Interviewer: The target is an ArsR family transcriptional regulator, with this sequence: MHKIEIVKKDGKKVTYDLTPSAKVAFEAEFKTGWRKRLGELQMESDLWWFAWRLEKDAGKTDLAFGDEYINQYSDVDLVYDSKNG

The starting design is a 93-residue minibinder: SLEVILRTLKELLKKKEKIKAKAERIMSGKDNATEEVIREAKEVERLLRELTDAFQRDEEKYEDEKLKKKVRRAMGYLFIYMEDVIRRLKKLQ

Computed backbone of the complex, before any changes:
Amino acid sequence: MHKIEIVKKDGKKVTYDLTPSAKVAFEAEFKTGWRKRLGELQMESDLWWFAWRLEKDAGKTDLAFGDEYINQYSDVDLVYDSKNG
Amino acid sequence: SLEVILRTLKELLKKKEKIKAKAERIMSGKDNATEEVIREAKEVERLLRELTDAFQRDEEKYEDEKLKKKVRRAMGYLFIYMEDVIRRLKKLQ
Repeated sequence: MHKIEIVKKDGKKVTYDLTPSAKVAFEAEFKTGWRKRLGELQMESDLWWFAWRLEKDAGKTDLAFGDEYINQYSDVDLVYDSKNG
Repeated sequence: SLEVILRTLKELLKKKEKIKAKAERIMSGKDNATEEVIREAKEVERLLRELTDAFQRDEEKYEDEKLKKKVRRAMGYLFIYMEDVIRRLKKLQ
């Protein structure tokens, strides 16, 4: 299971599944397959885009994607959970 | 140990680069070993799953947080790459 992990400034972590809805939204936004883009480019901003979209979908943010959203946190990570794979 | 995890991960990344070169030749029409490369990619996925299980089982024992983050991210991207290359090669069959 592919997941996004977000690290708050106090060090606490929040983890979100890469949902089908977020994957489809990403592909509509960037006009390419999400696996292809992530695997080939490995861009930090794409991980932040997923974090933002997952939180928007969960009702956790009203901010637009950008520096204001990102600067609330200290880090983002791409994680694979083998137990659900 | 984390050193063993890293050594094995580096070996898998080398296999990925060989698979990438082969896949690029197949997708450009310069080679037709598609089934062989799919099997190679699936074997990398299997080994990576075993490695990820081992890493996640003992992750809390490893103290180097920066290195753990690099390992987690490298594993995540490697899974994505192998999933993508397998899907793309299967479309050629």

Where do they meet?

Designer: Binder helix 3 lies across the target's helical residues around W34, R35 and L38, and strand residues H2 and D75 to Y80. Binder helix 2 reaches target Y80 and S82. All structures and binding changes here are computed predictions, with no laboratory measurement behind them.

Interviewer: The first trial is K14E. What does that lysine touch?

Designer: It sits in helix 1, without steady target contact. Predicted affinity is essentially unchanged. The glutamate makes no lasting contact either, so the starting design remains the current lead.

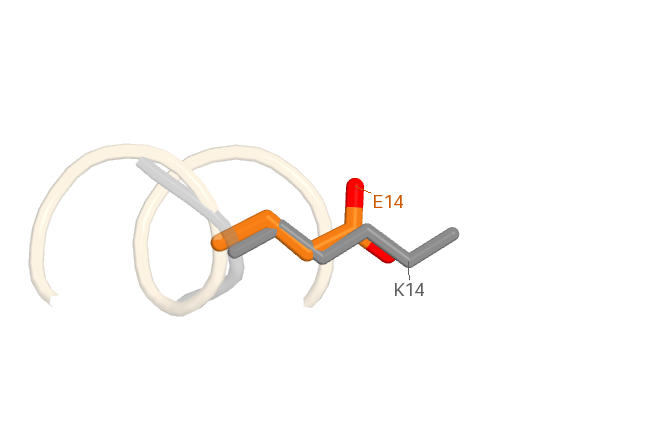
K14E, with no target residue near enough to draw; close-ups show old side chains in gray, new ones in orange and target residues in blue. The close-ups each come from a single predicted structure, whose polar contacts are dashed; some don't hold up in repeat predictions, and the text doesn't count them.

Interviewer: What about G76A+D84Y, in helix 3?

Designer: G76 grazes target H2, L78 and Y80, while D84 rests against target R35 and K36, near the like-charged E40. The pair is predicted to be advantageous and becomes the current lead. A76 packs against target L78 and V79, and its backbone hydrogen-bonds to H2. Y84 keeps the R35 and K36 contacts. Binder Y81 gains target G39, though binder E83 loses H2 and Q56 loses its bond to the target's S82 backbone. Added packing and less repulsion may both contribute.

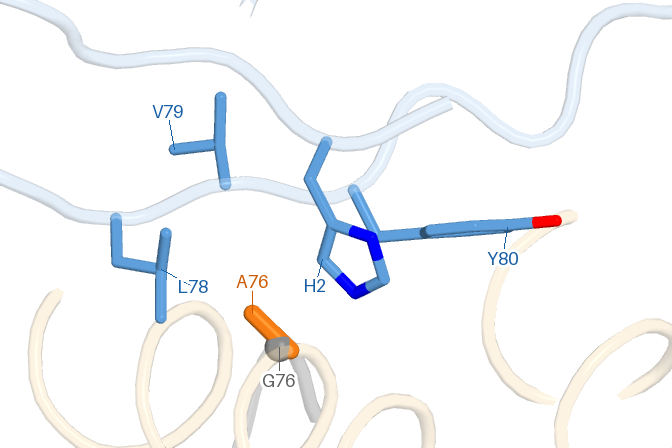
G76A, with target H2, L78, V79 and Y80.

Interviewer: And Q56V, in helix 2?

Designer: Q56 hydrogen-bonds to target S82 and the backbone of Y80. The substitution is predicted to be tolerated, but is not kept. Valine makes no steady contact, while binder E83 regains its hydrogen bond to target H2. The glutamine's bonds seem dispensable, or their loss is offset.

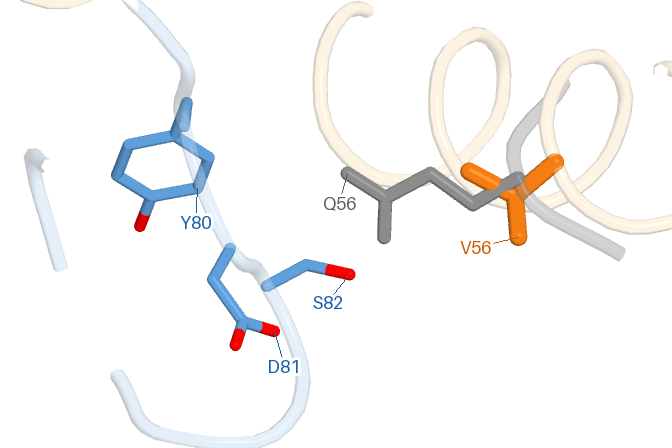
Q56V, with target Y80, D81 and S82.

Interviewer: What happens with I80N?

Designer: Binder I80, in helix 3, nestles among target H2, W34, R35, L38 and L78. Predicted affinity holds about level, and the current lead stands. Asparagine touches only R35, hydrogen-bonding to its backbone, and binder Y81 loses target G39. The new bond may compensate for lost hydrophobic packing.

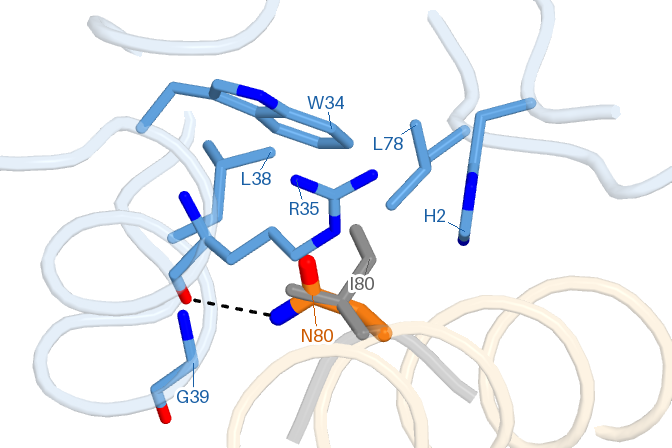
I80N, with target H2, W34, R35, L38, G39 and L78.

Interviewer: How does R73E+A76V fare?

Designer: R73, in helix 3, forms salt bridges with target E44 and D77 and bonds to the target's V76 backbone. Binder A76 contacts target H2, L78 and V79. Predicted affinity falls, so both substitutions are dropped. E73 loses those bonds and faces the negative D77. The valine keeps L78 and V79 but loses the H2 bond, although binder E83 gains one. Charge repulsion or valine's branched shape could be responsible.

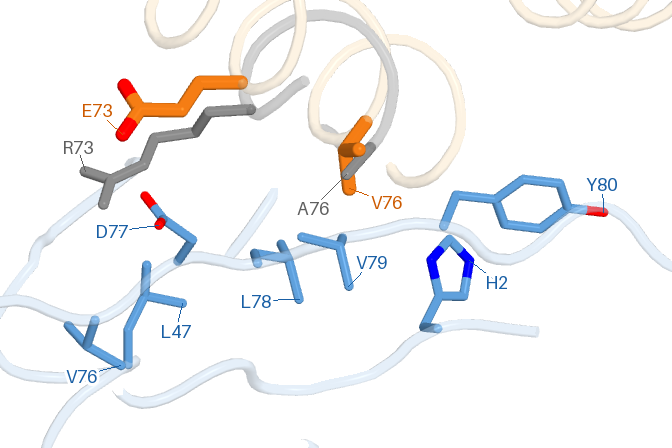
R73E+A76V, with target H2, V76, D77, L78 and V79.

Interviewer: Next is R49L+E83T.

Designer: R49, in helix 2, hydrogen-bonds to target Y80, and E83, in helix 3, forms a salt bridge with target R35. By the score, the result is on a par with the current lead, which stays. Leucine only brushes Y80, threonine packs against R35, and binder Q56 recovers its bond to the target's S82 backbone. Neither original interaction appears essential.

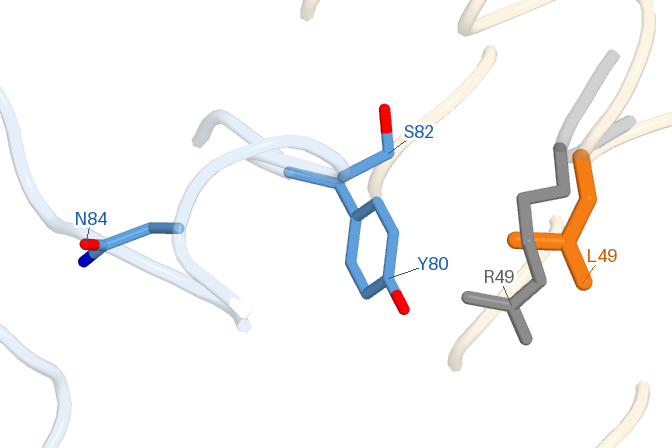
R49L, with target Y80, S82 and N84.

Interviewer: What does I80V do?

Designer: It shortens the side chain lying against target H2, W34, R35, L38 and L78. This is predicted to be tolerated, with no gain to carry forward. Valine reaches all but L78, and binder R49 loses its bond to target Y80. Most of the hydrophobic packing survives, which probably suffices.

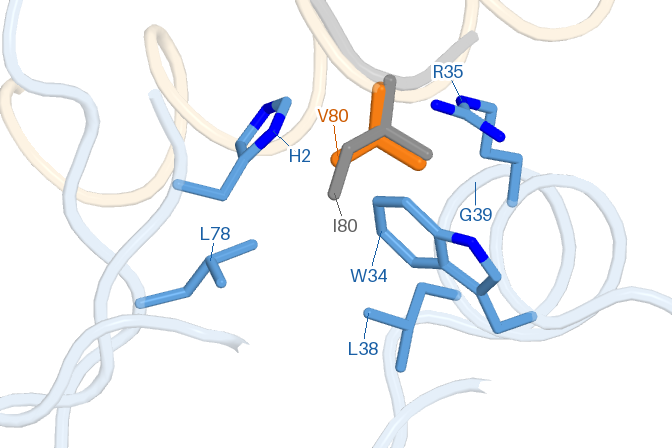
I80V, with target H2, W34, R35, L38 and L78.

Interviewer: And K69Y+I80Q?

Designer: K69, in helix 3, forms a salt bridge with target D75 and lies against D77, while I80 fills the patch around target W34 and L38. Predicted affinity falls sharply, and the pair is discarded. The binder cannot be placed reliably, so there are no new contacts to interpret. Losing a charge pair and hydrophobic packing together may be too much, but neither substitution can be singled out.

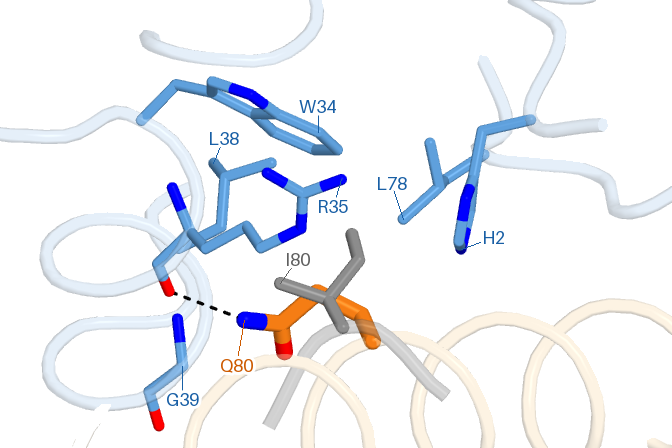
I80Q, with target H2, W34, R35, L38 and L78.

Interviewer: Take F79L+Y84D.

Designer: F79, in helix 3, leans on target Y80, and Y84 on target R35 and K36. Predicted affinity hardly moves, so the current lead is retained. Leucine contacts both Y80 and target H2. Aspartate keeps R35 and K36 but again sits near the negative E40. Binder R88 gains a salt bridge to E40, and Q56 a bond to the target's S82 backbone. Gains and losses may cancel.

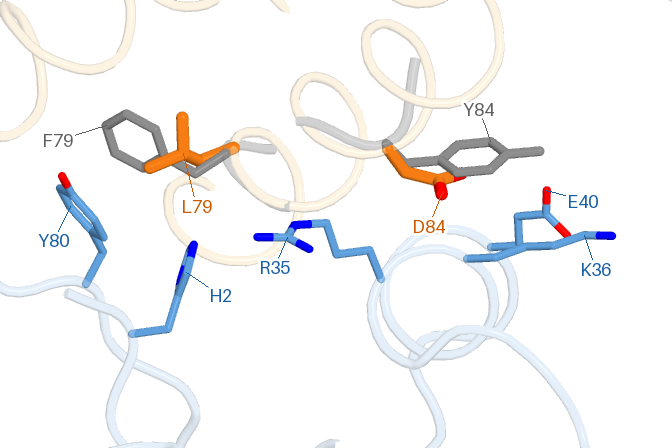
F79L+Y84D, with target H2, R35, K36, E40 and Y80.

Interviewer: What about F79L alone?

Designer: Again, the phenylalanine touches only target Y80. This variant is superior by the score and becomes the current lead. Leucine packs against H2 and Y80, perhaps fitting between them better than a rigid ring. Binder E83 and Q56 regain hydrogen bonds to target H2 and the S82 backbone, respectively. The previous trial differs only at binder position 84, so alongside L79 the predictions favor tyrosine over aspartate there, plausibly because it avoids repelling target E40.

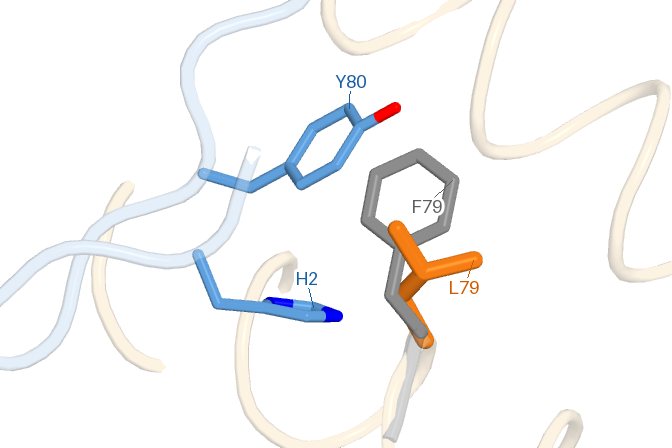
F79L, with target H2 and Y80.

Interviewer: Now R49E+R87E.

Designer: R49 hydrogen-bonds to target Y80, and R87, in helix 3, lies against the equally positive target R35. The double charge reversal is predicted to be neutral and is not adopted. E49 keeps the Y80 bond, packs along target Y80, S82 and K83, and bonds to the K83 backbone. E87 only skims R35. The contacts don't explain why these additions bring no benefit.

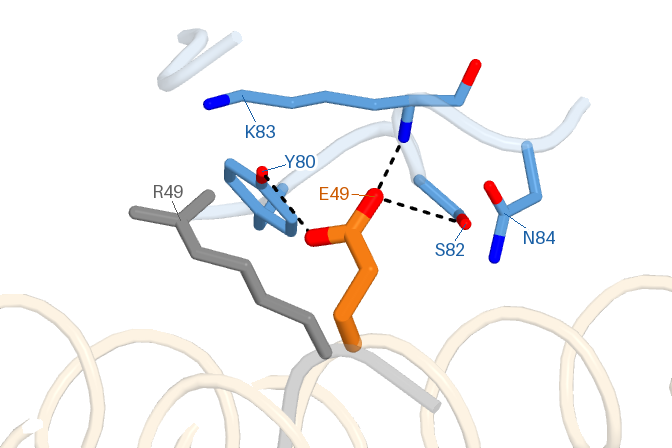
R49E, with target Y80, S82, K83 and N84.

Interviewer: How about I80A+Y81I?

Designer: I80 occupies the patch by target W34 and L38, and its neighbor Y81 covers target G39. The combination is predicted to be damaging and is set aside. I81 still covers G39, but alanine retains only target R35. Binder L79 and E83 lose their contacts with target H2, though the A76 backbone gains one. An underfilled patch is a plausible cause, but the isoleucine could contribute.

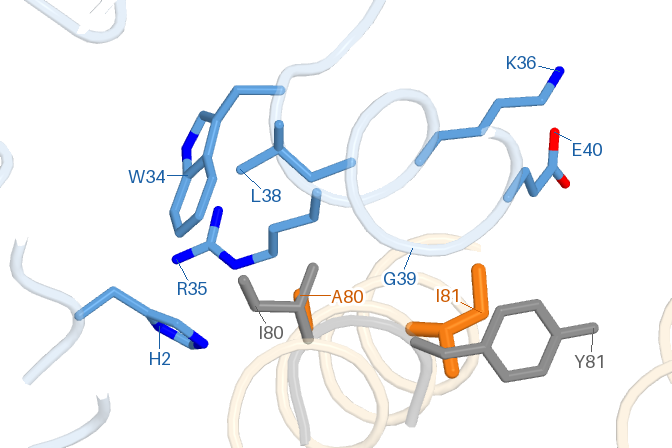
I80A+Y81I, with target H2, W34, R35, L38 and G39.

Interviewer: And R49E by itself?

Designer: The arginine's contact is its hydrogen bond to target Y80. Predicted affinity stays much the same, as does the current lead. Glutamate preserves that bond and packs against the ring, suggesting that charge matters little here. With the earlier pair, this implies R87E is roughly neutral too.

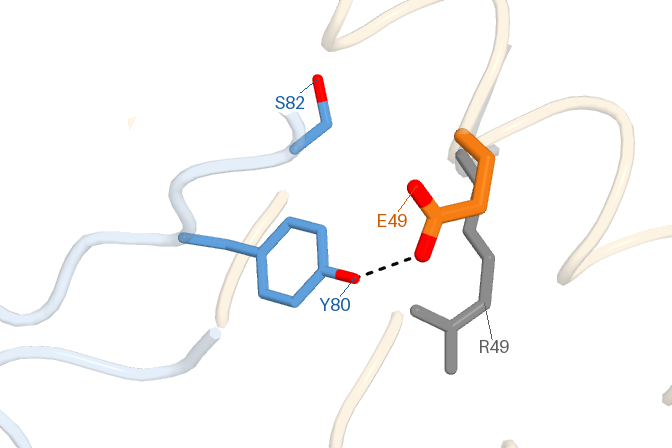
R49E, with target Y80 and S82.

Interviewer: What of V4G?

Designer: V4, in helix 1, has no persistent target contact. The substitution is predicted to be tolerated, and is left behind. Glycine makes none either. It can destabilize helices, but any such cost is not apparent in this prediction.

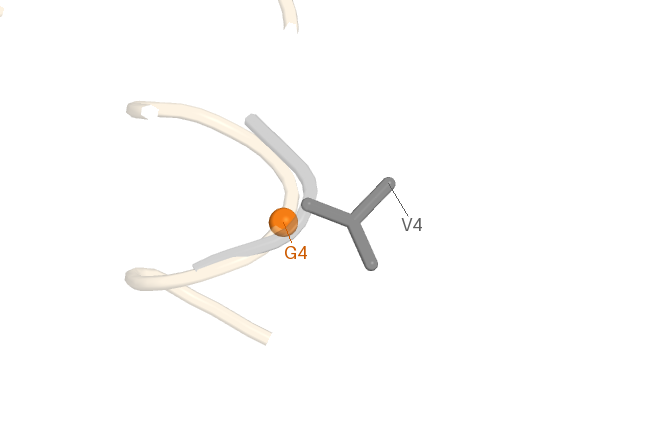
V4G, with no target residue near enough to draw.

Interviewer: Consider I80A+R87E.

Designer: I80 contacts target H2, W34, R35, L38 and L78, and R87 adjoins R35. The variant is inferior by the score, so the current lead holds. Alanine merely grazes target H2, R35 and G39, and E87 scarcely reaches R35. The hydrogen bond to H2 again passes from binder E83 to the A76 backbone. Since R87E seems harmless elsewhere, alanine is the likelier cause, though it never appears alone.

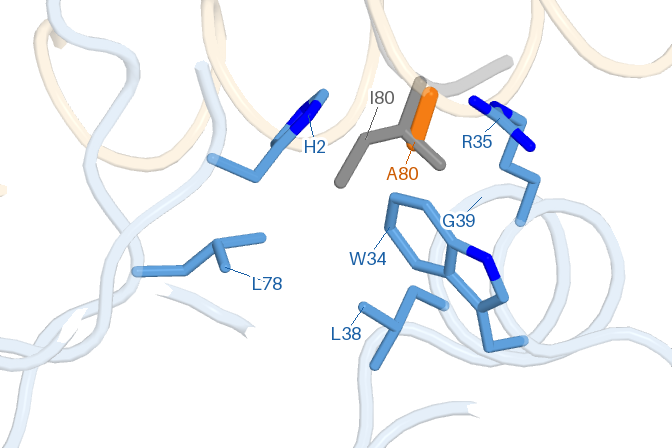
I80A, with target H2, W34, R35, L38, G39 and L78.

Interviewer: What happens with R49K+R73E?

Designer: R49 bonds to target Y80, and R73 to target E44, D77 and the V76 backbone. Predicted affinity shows little change, and neither substitution is kept. K49 makes only glancing contact with Y80, and E73 faces D77's like charge. However, binder K69 takes over the D77 salt bridge and the V76 backbone bond, which may compensate. That shifts suspicion for the R73E+A76V result toward valine, without isolating it.

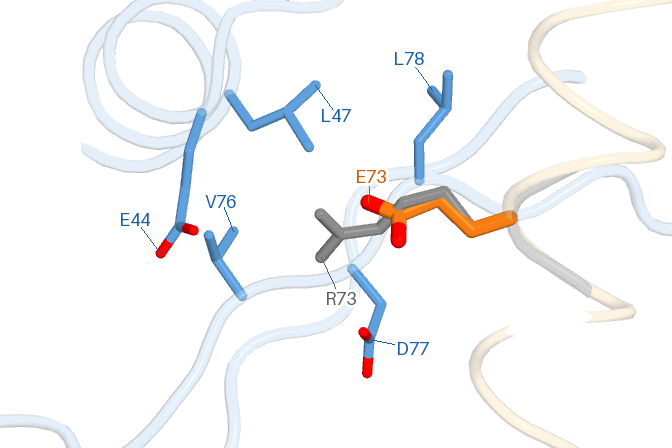
R73E, with target E44, L47, V76, D77 and L78.

Interviewer: And R49P+Y81L?

Designer: R49 hydrogen-bonds to target Y80, while binder Y81 rests on target G39. The pair is predicted to be tolerated, but does not displace the current lead. Proline packs against Y80, leucine covers G39, and binder Q56 loses its bond to the target's S82 backbone. Both positions seem accommodating, despite proline's tendency to disrupt helices.

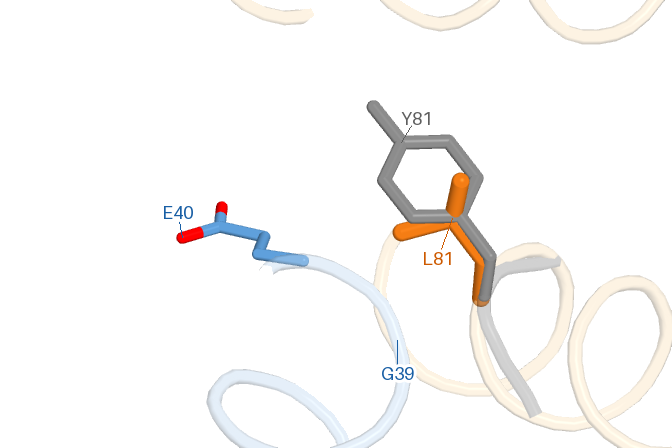
Y81L, with target G39 and E40.

Interviewer: Which design comes out best overall?

Designer: The one carrying G76A+F79L+D84Y. It is superior to the start by the score, and its interface is predicted with confidence. Its sequence is: SLEVILRTLKELLKKKEKIKAKAERIMSGKDNATEEVIREAKEVERLLRELTDAFQRDEEKYEDEKLKKKVRRAMAYLLIYMEYVIRRLKKLQ

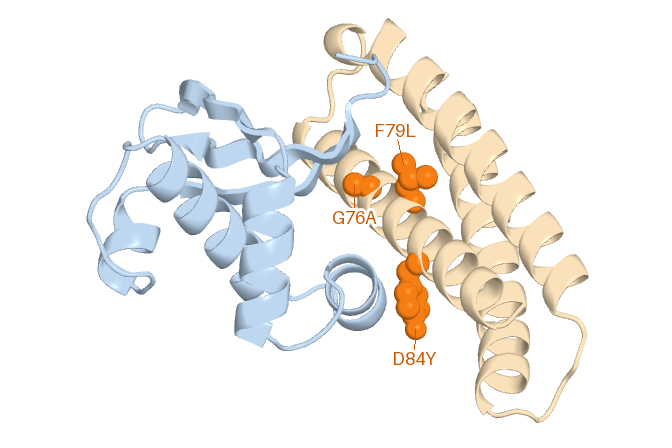
The final complex, with the target pale blue, the binder pale orange and side chains that differ from the start as orange spheres.

Interviewer: So what does this target want from a binder?

Designer: The predictions favor close packing along binder helix 3. That means leucine at 79, against target H2 and Y80, and tyrosine rather than aspartate at 84, over target R35 and K36. Alanine at 76 suits target L78 and V79, although its benefit is not isolated. At 80, isoleucine or valine fills the patch by target W34 and L38, and asparagine is tolerated, perhaps through its hydrogen bond. Binder Y77 packs against target L38, Q42, L47 and L78, but is never varied.

Binder K69, R72 and R73 supply positive charge to target D75, D77 and E44, with K69 apparently able to cover for R73. Binder positions 49, 56, 83 and 87 look permissive, as do 4 and 14 away from the interface. The predictions argue against alanine at 80 and valine at 76, each seen only in pairs, and most strongly against combining K69Y with I80Q.